# A helical minibinder on the surface of a HIT family protein

The surface covered by the binder belonged to a HIT family protein and was built from helices and loops. It combined a hydrophobic patch, rich in isoleucine, with several acidic side chains. The binder, 63 residues long, met it mainly through its first helix, with some help from its third.

Target sequence: MMADCIFCKILDGEIPSAKIYEDDDVYAFLDISQVSKGHTLVIPKKHTENIFETDSEVAEKVFSRIPRIANALKKTYQPKGLNILQNNGEFAGQTVFHLHIHLIPRYDDDKDGFDLKWETHPDEYDLQQIAEEVTKNI

Starting binder sequence: QDEEEYRESRRLFFEIEWLLKFLVVFKGLSPEEAERILEEARRGGIRHKRRILDELLERARAR

Backbone model:
Amino acid sequence: MMADCIFCKILDGEIPSAKIYEDDDVYAFLDISQVSKGHTLVIPKKHTENIFETDSEVAEKVFSRIPRIANALKKTYQPKGLNILQNNGEFAGQTVFHLHIHLIPRYDDDKDGFDLKWETHPDEYDLQQIAEEVTKNI
Amino acid sequence: QDEEEYRESRRLFFEIEWLLKFLVVFKGLSPEEAERILEEARRGGIRHKRRILDELLERARAR
């Protein structure tokens, strides 16, 4: 537990939260901003800042609980879809440096403000070369 | 040194921002007061940000 981490303070009960799920390894609670109704954060109890610093054991524990939580959201609100988002680093939109996975339900009346827009560049890159370069570091 | 100080200042700012959202949602802080405090934090140095953060934490703990 890091004393300066807001999510660690939630885990130890110092700061309240709207808890949805808890076990020995994982805690899930409602995001305070609610991008959409039911917007949930799933976090490991072990403090790790991002995916680059997260060992495989912690990653397995966190993700293994997501289907149960996501299905609870599905049963409760019948969303038309759900996004799973996890940001790593400030440039990618991470503002709390404790690994957290967003579960964002999506609805027809989408005033939710969450919109994925991808600009693609299909002719710009040599995919075979990129794959070879990345594979050297695996 | 200067890079570490910059990172600490940004970390403090993000925690302040999170707590202000929390206080608006759970503790009745007005959005207008939250924005004023956020601007004060943005312009302040690390010592200022730590004072703001400590005050917000106390408000988040107490009812």

All structures and binding effects described here were computed rather than measured, and they may be mistaken. Every mutation was made in the binder, and each trial began from the best design so far.

## 1. R10L and R61L

Binder R10, in the first helix, formed a salt bridge with target E90, and binder R61, in the third, formed one with target E14. Both became leucine. For this pair, the model expected binding to fall sharply, and the starting design was retained.

The leucines still touched the glutamates, and L10 also reached target F97, but the salt bridges were gone and binder F14 lost contact with E90. Poorer pairing with the acidic surface may have contributed, although neither mutation could be blamed alone.

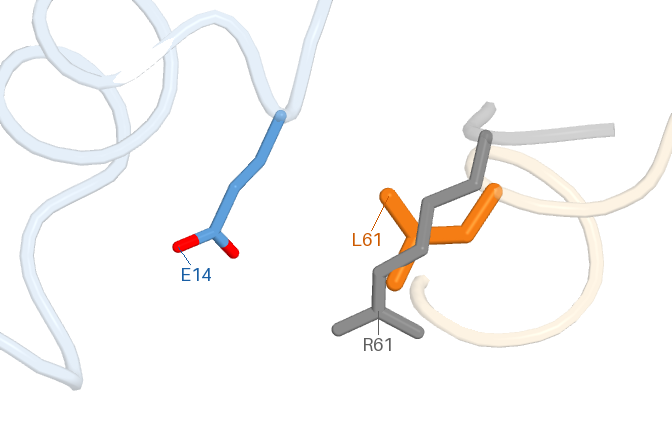
R61L is shown beside target E14, with the old side chain in gray, the new one in orange and the target in blue. Each close-up shows one of several predicted models, with close polar atoms joined by dashes; the discussion ignores those that don't recur across predictions.

## 2. Y6E and F14Y

In the first helix, binder Y6 had no lasting contact with the target, whereas F14 lay against target E90, T95 and F97. Per the model, binding after Y6E and F14Y moved upward, and both mutations were carried forward.

E6 stayed clear of the target. Y14 kept the ring contacts and added a hydrogen bond to E90, while binder R11 gave up a salt bridge with target D4 and met F97. A hydroxyl donating to a carboxylate was a plausible source of the gain, though Y6E may have shared in it.

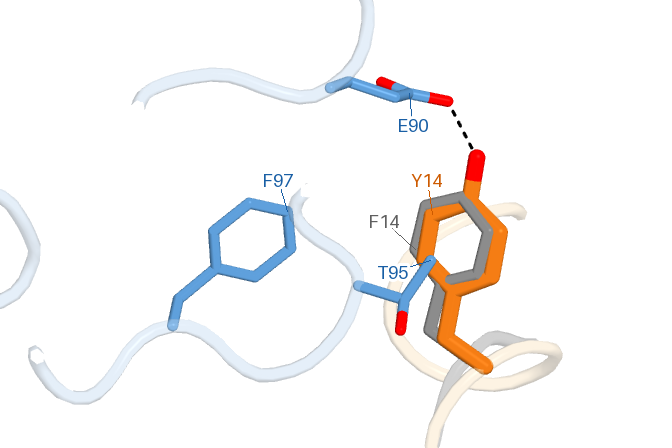
F14Y is shown with target E90, T95 and F97.

## 3. Y14F and F26Q

Y14F removed the hydroxyl bonded to target E90, and F26Q replaced a ring farther along the first helix that rested on target I32. The variant's predicted engagement with the target faded, and it was set aside.

F14 kept the ring contacts without the hydrogen bond, Q26 found no stable partner, and binder E8 came close to the like-charged target D4. Any of these changes could have accounted for the decline.

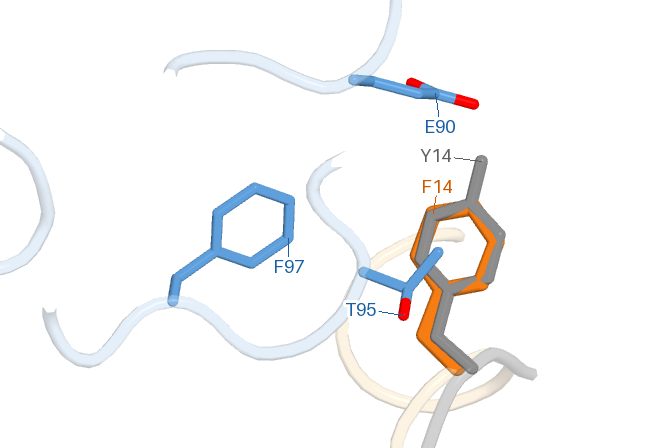
Y14F is shown with target E90, T95 and F97.

## 4. W18F

Binder W18 projected from the first helix onto target I6, F7, I10, I15 and I32. For W18F, the model expected binding to fall, so tryptophan stayed.

Phenylalanine still met I6, F7 and I32 but no longer reached I10 or I15. The smaller ring apparently could not span the hydrophobic patch as the indole had.

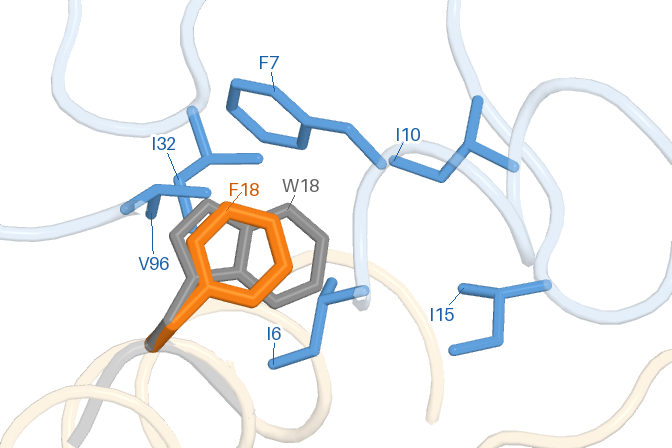
W18F is shown among target I6, F7, I10, I15, I32 and V96.

## 5. V25L and A60F

Binder V25, in the first helix, grazed target I32, and binder A60, in the third, just reached target P16. Predicted binding after V25L and A60F moved far below that of the best design so far, and neither was kept.

The variant could not be placed reliably on the target, so no contacts explained the result. Crowding by one or both larger side chains was only a possibility.

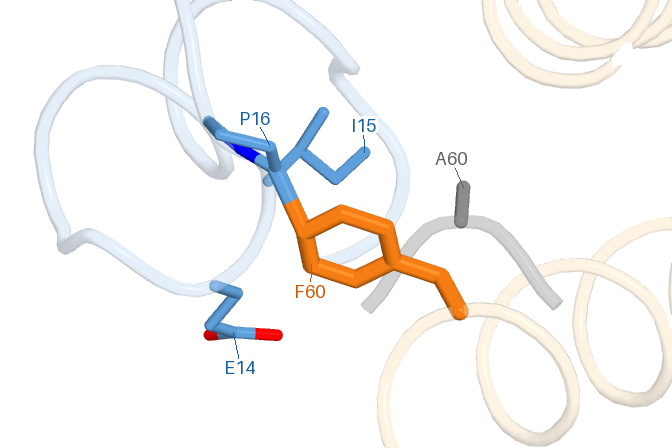
A60F is shown near target E14, I15 and P16.

## 6. R10Q

Binder R10, which lay against target E90 and paired with its charge, became glutamine. The R10Q variant's engagement was predicted to remain about steady, and the design kept its arginine.

Q10 only brushed E90. The salt bridge therefore seemed to add little in this sequence, at least when a neutral polar residue took its place.

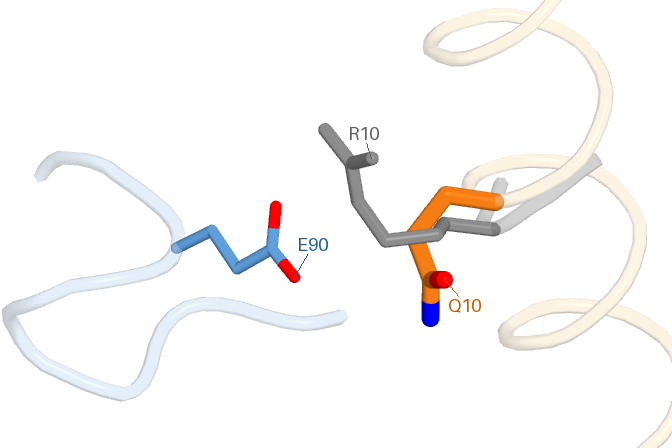
R10Q is shown beside target E90.

## 7. R61M

Binder R61 leaned on target E14 and formed a salt bridge with it. For R61M, the model expected binding to rise, and the variant became the best design so far.

M61 still touched E14, and binder F26 gained a contact with target S17. Exposed ion pairs often yield little once the cost of shedding water is paid, so a flexible, uncharged chain may have fitted this spot better.

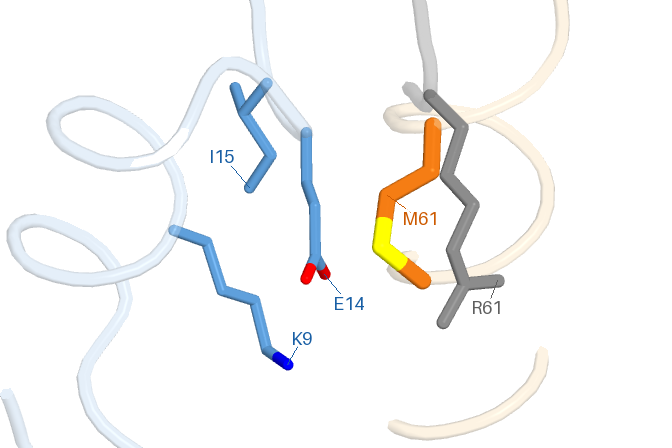
R61M is shown with target K9, E14 and I15.

## 8. R10H

Binder R10, still salt-bridged to target E90, was changed to histidine. Per the model, binding after R10H moved downward, and the mutation was dropped.

H10 touched E90 and hydrogen-bonded to it, while binder F26 lost target S17. Histidine is shorter than arginine and mostly uncharged at neutral pH, and its hydrogen bond probably did not make up for the lost interactions.

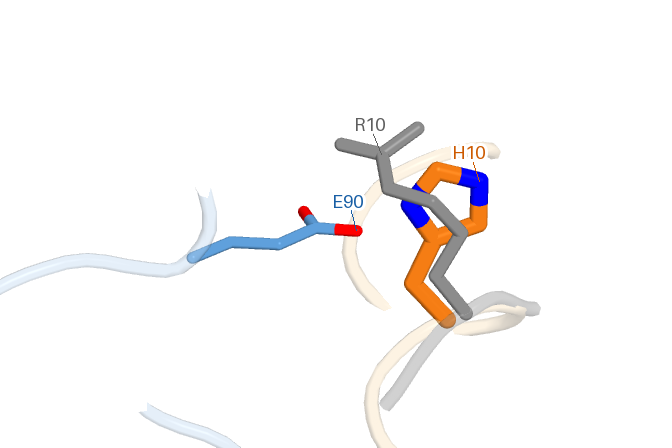
R10H is shown beside target E90.

## 9. R10Q

Glutamine again replaced the binder arginine paired with target E90, now in the design carrying M61. The variant's modelled engagement weakened, and R10 remained.

As before, Q10 made only glancing contact with E90. A mutation that was neutral in trial 6 had become costly, which suggested that the value of arginine depended on the rest of the binder. The contacts did not show why.

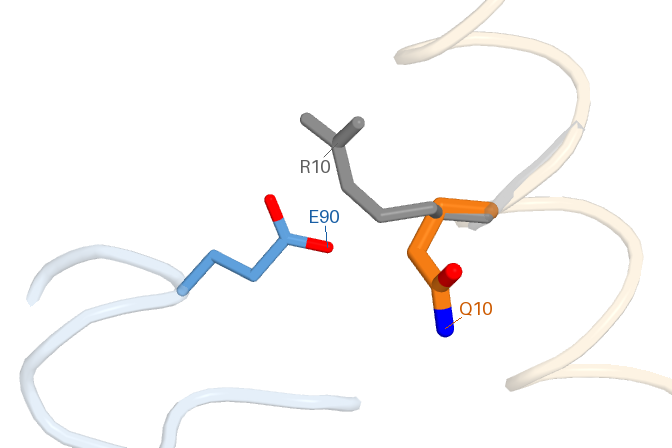
R10Q is shown next to target E90.

## 10. R11L and F22Y

In the first helix, binder R11 now formed a salt bridge with target E49 and touched F97, while binder F22 covered target I15, P16 and I32. For R11L with F22Y, the model expected binding to fall, and both were discarded.

Y22 kept its neighbours and added a hydrogen bond to the backbone of P16. L11 kept F97 but lost E49, and binder Y14 and F26 parted from target F97 and S17, respectively. These losses may have outweighed the new bond, though the share of each mutation was unresolved.

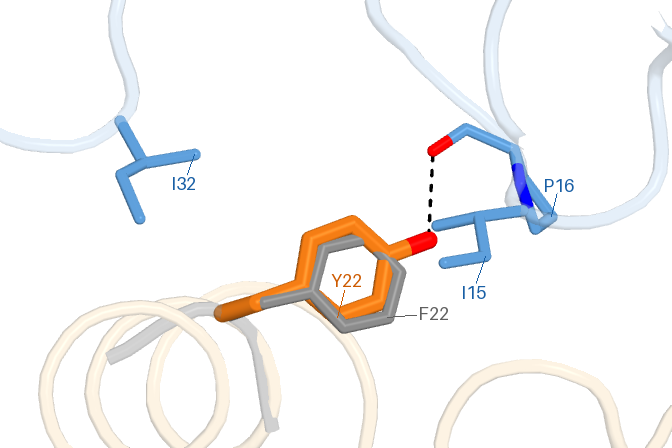
F22Y is shown with target I15, P16 and I32.

## 11. Y14F and L19H

Binder Y14 hydrogen-bonded to target E90 and lay against T95 and F97, and binder L19, in the same helix, touched target I6. Computed binding after Y14F and L19H moved steeply downward, leaving the best design so far unchanged.

No dependable bound arrangement emerged. Removing the hydroxyl while placing a polar imidazole beside an isoleucine could have disturbed both polar and hydrophobic pairing, but this was an inference from chemistry alone.

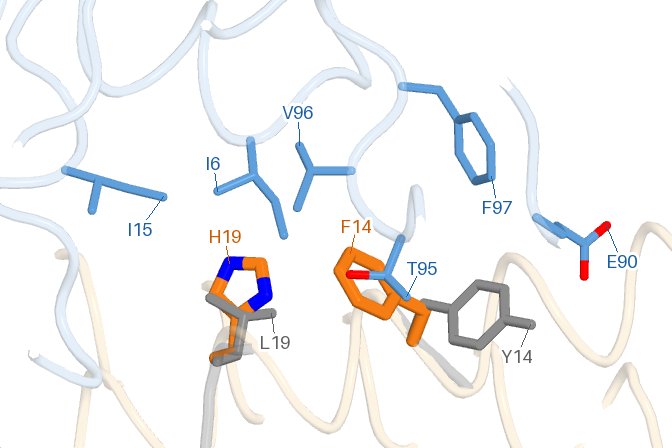
Y14F and L19H are laid onto the earlier design's pose, with target I6, I15, E90, T95, V96 and F97.

## 12. E15M and L53R

Binder E15, in the first helix, sat against target I6, whereas binder L53, in the third, had no persistent target contact. With E15M and L53R, predicted engagement intensified, and both mutations were carried forward.

M15 kept the contact with I6, and R53 remained off the interface. Methionine probably suited the nonpolar isoleucine better than a carboxylate had, although an indirect contribution from R53 could not be excluded.

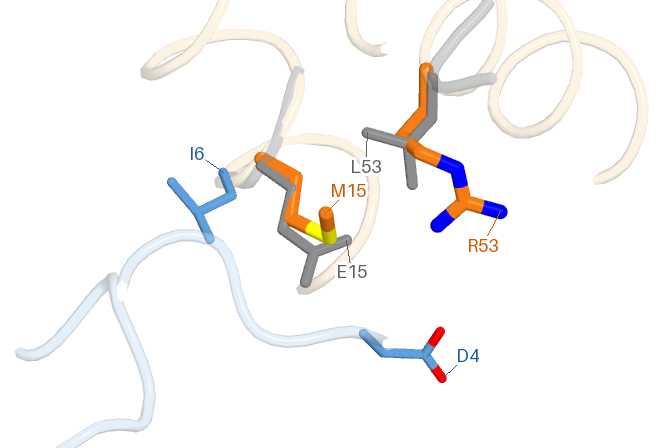
E15M and L53R are shown with target D4 and I6.

## 13. R11K and Y14A

Binder R11 bridged to target E49 and touched F97, next to the contacts of binder Y14 with target E90, T95 and F97. For R11K with Y14A, the model expected a large fall in binding, and the pair was rejected.

K11 touched F97 but, despite its charge, did not pair with E49. A14 retained only T95, while binder R10 settled against E90. Losing the ring, its hydrogen bond and the salt bridge together probably explained the size of the fall.

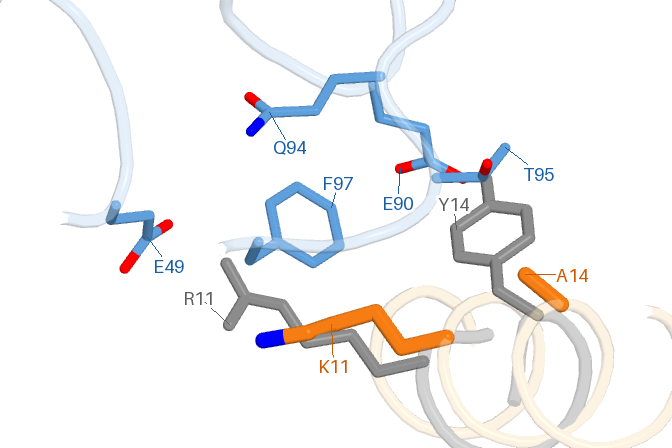
Y14A and R11K are shown with target E49, E90, Q94, T95 and F97.

## 14. R10E and R11P

Binder R10 and R11 formed salt bridges with target E90 and E49, respectively, and R11 also met target F97. Per the model, binding after R10E and R11P moved far downward, so both arginines stayed.

E10 placed a negative charge near E90, and P11 held no regular contact. Charge repulsion and the lost bridges were likely causes, and proline, which lacks a backbone amide hydrogen, may also have distorted the helix.

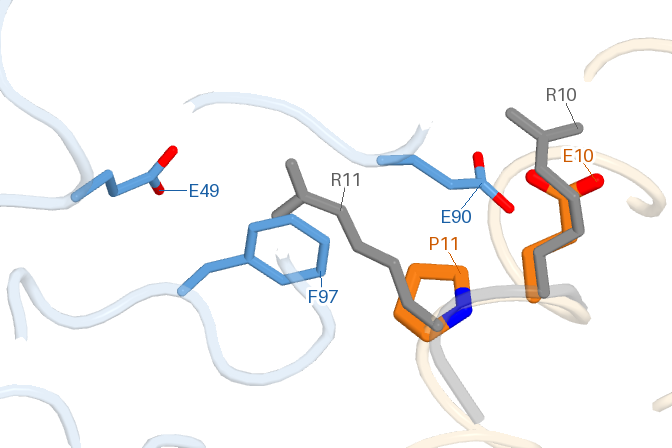
R10E and R11P are shown with target E49, E90 and F97.

## 15. F22I

Binder F22, which by now rested on target I15 and P16, became isoleucine. The variant's engagement was predicted to fade, and phenylalanine was kept.

I22 touched the same residues, but its neighbours shifted. Binder W18 exchanged target I10 for V96, binder K21 hydrogen-bonded to target S33, and binder V25 closed on target I32. The branched side chain may have seated the helix less well than the flat ring, despite the added contacts.

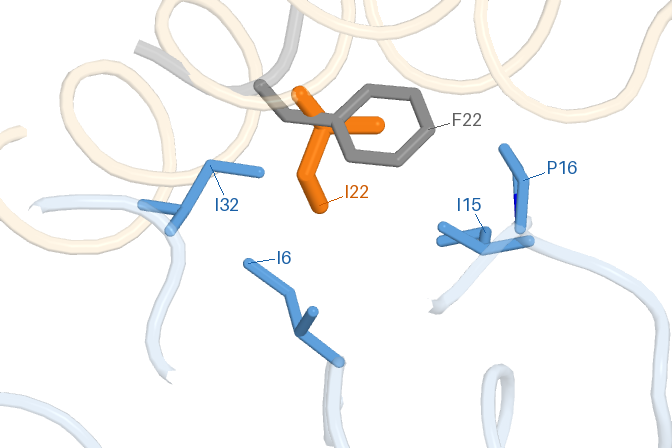
F22I is shown with target I6, I15, P16 and I32.

## 16. R7G

Binder R7, in the first helix, only skimmed target E90. For R7G, the model expected binding to hold roughly level, and the mutation was not adopted.

G7 made no sustained contact with the target. The arginine had probably been too peripheral for its removal to matter.

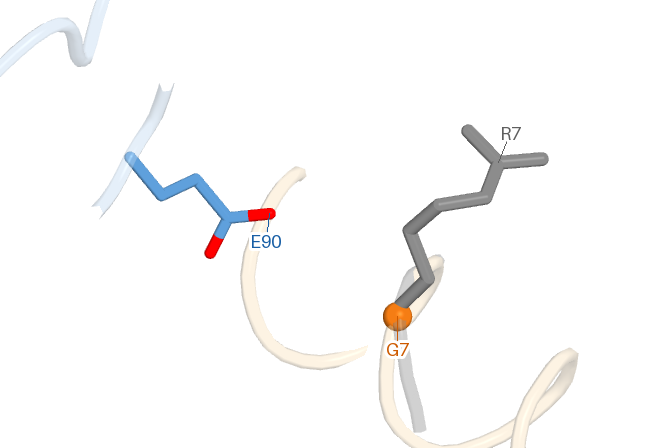
R7G is shown near target E90.

## What the predictions favored

The best design overall came from trial 12 and carried Y6E, F14Y, E15M, L53R and R61M. It was predicted to bind far better than the starting design, and its interface was modelled with confidence.

Final binder sequence: QDEEEERESRRLFYMIEWLLKFLVVFKGLSPEEAERILEEARRGGIRHKRRIRDELLERAMAR

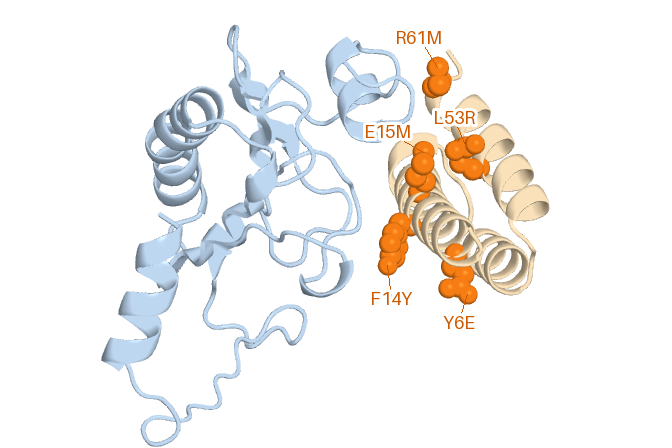
The whole final complex is shown with the target in pale blue, the binder in pale orange and the side chains that differ from the start as orange spheres.

At the hydrophobic patch, the predictions favored large aromatic side chains on the binder's first helix. W18, over target I6, F7, I10, I15 and I32, was preferred to phenylalanine, and F22, on target I15 and P16, was preferred to isoleucine. Nonpolar M15 and L19 appeared to suit target I6, although both were tested only in paired mutations.

Near the acidic residues, the predictions depended on position. They favored binder Y14, with a hydroxyl for target E90 and a ring for T95 and F97, and binder R11, which reached target E49, again on the evidence of paired mutations. At binder position 10, arginine facing E90 matched or exceeded every replacement. At binder position 61, however, methionine was preferred to an arginine paired with target E14.

The predictions argued against shrinking the aromatic residues, and against combinations that put an acid and a proline at binder positions 10 and 11, polar residues at 19 or 26, or extra bulk at 25 and 60. They favored a binder that covered the hydrophobic patch broadly and added polar bonds without giving up that fit.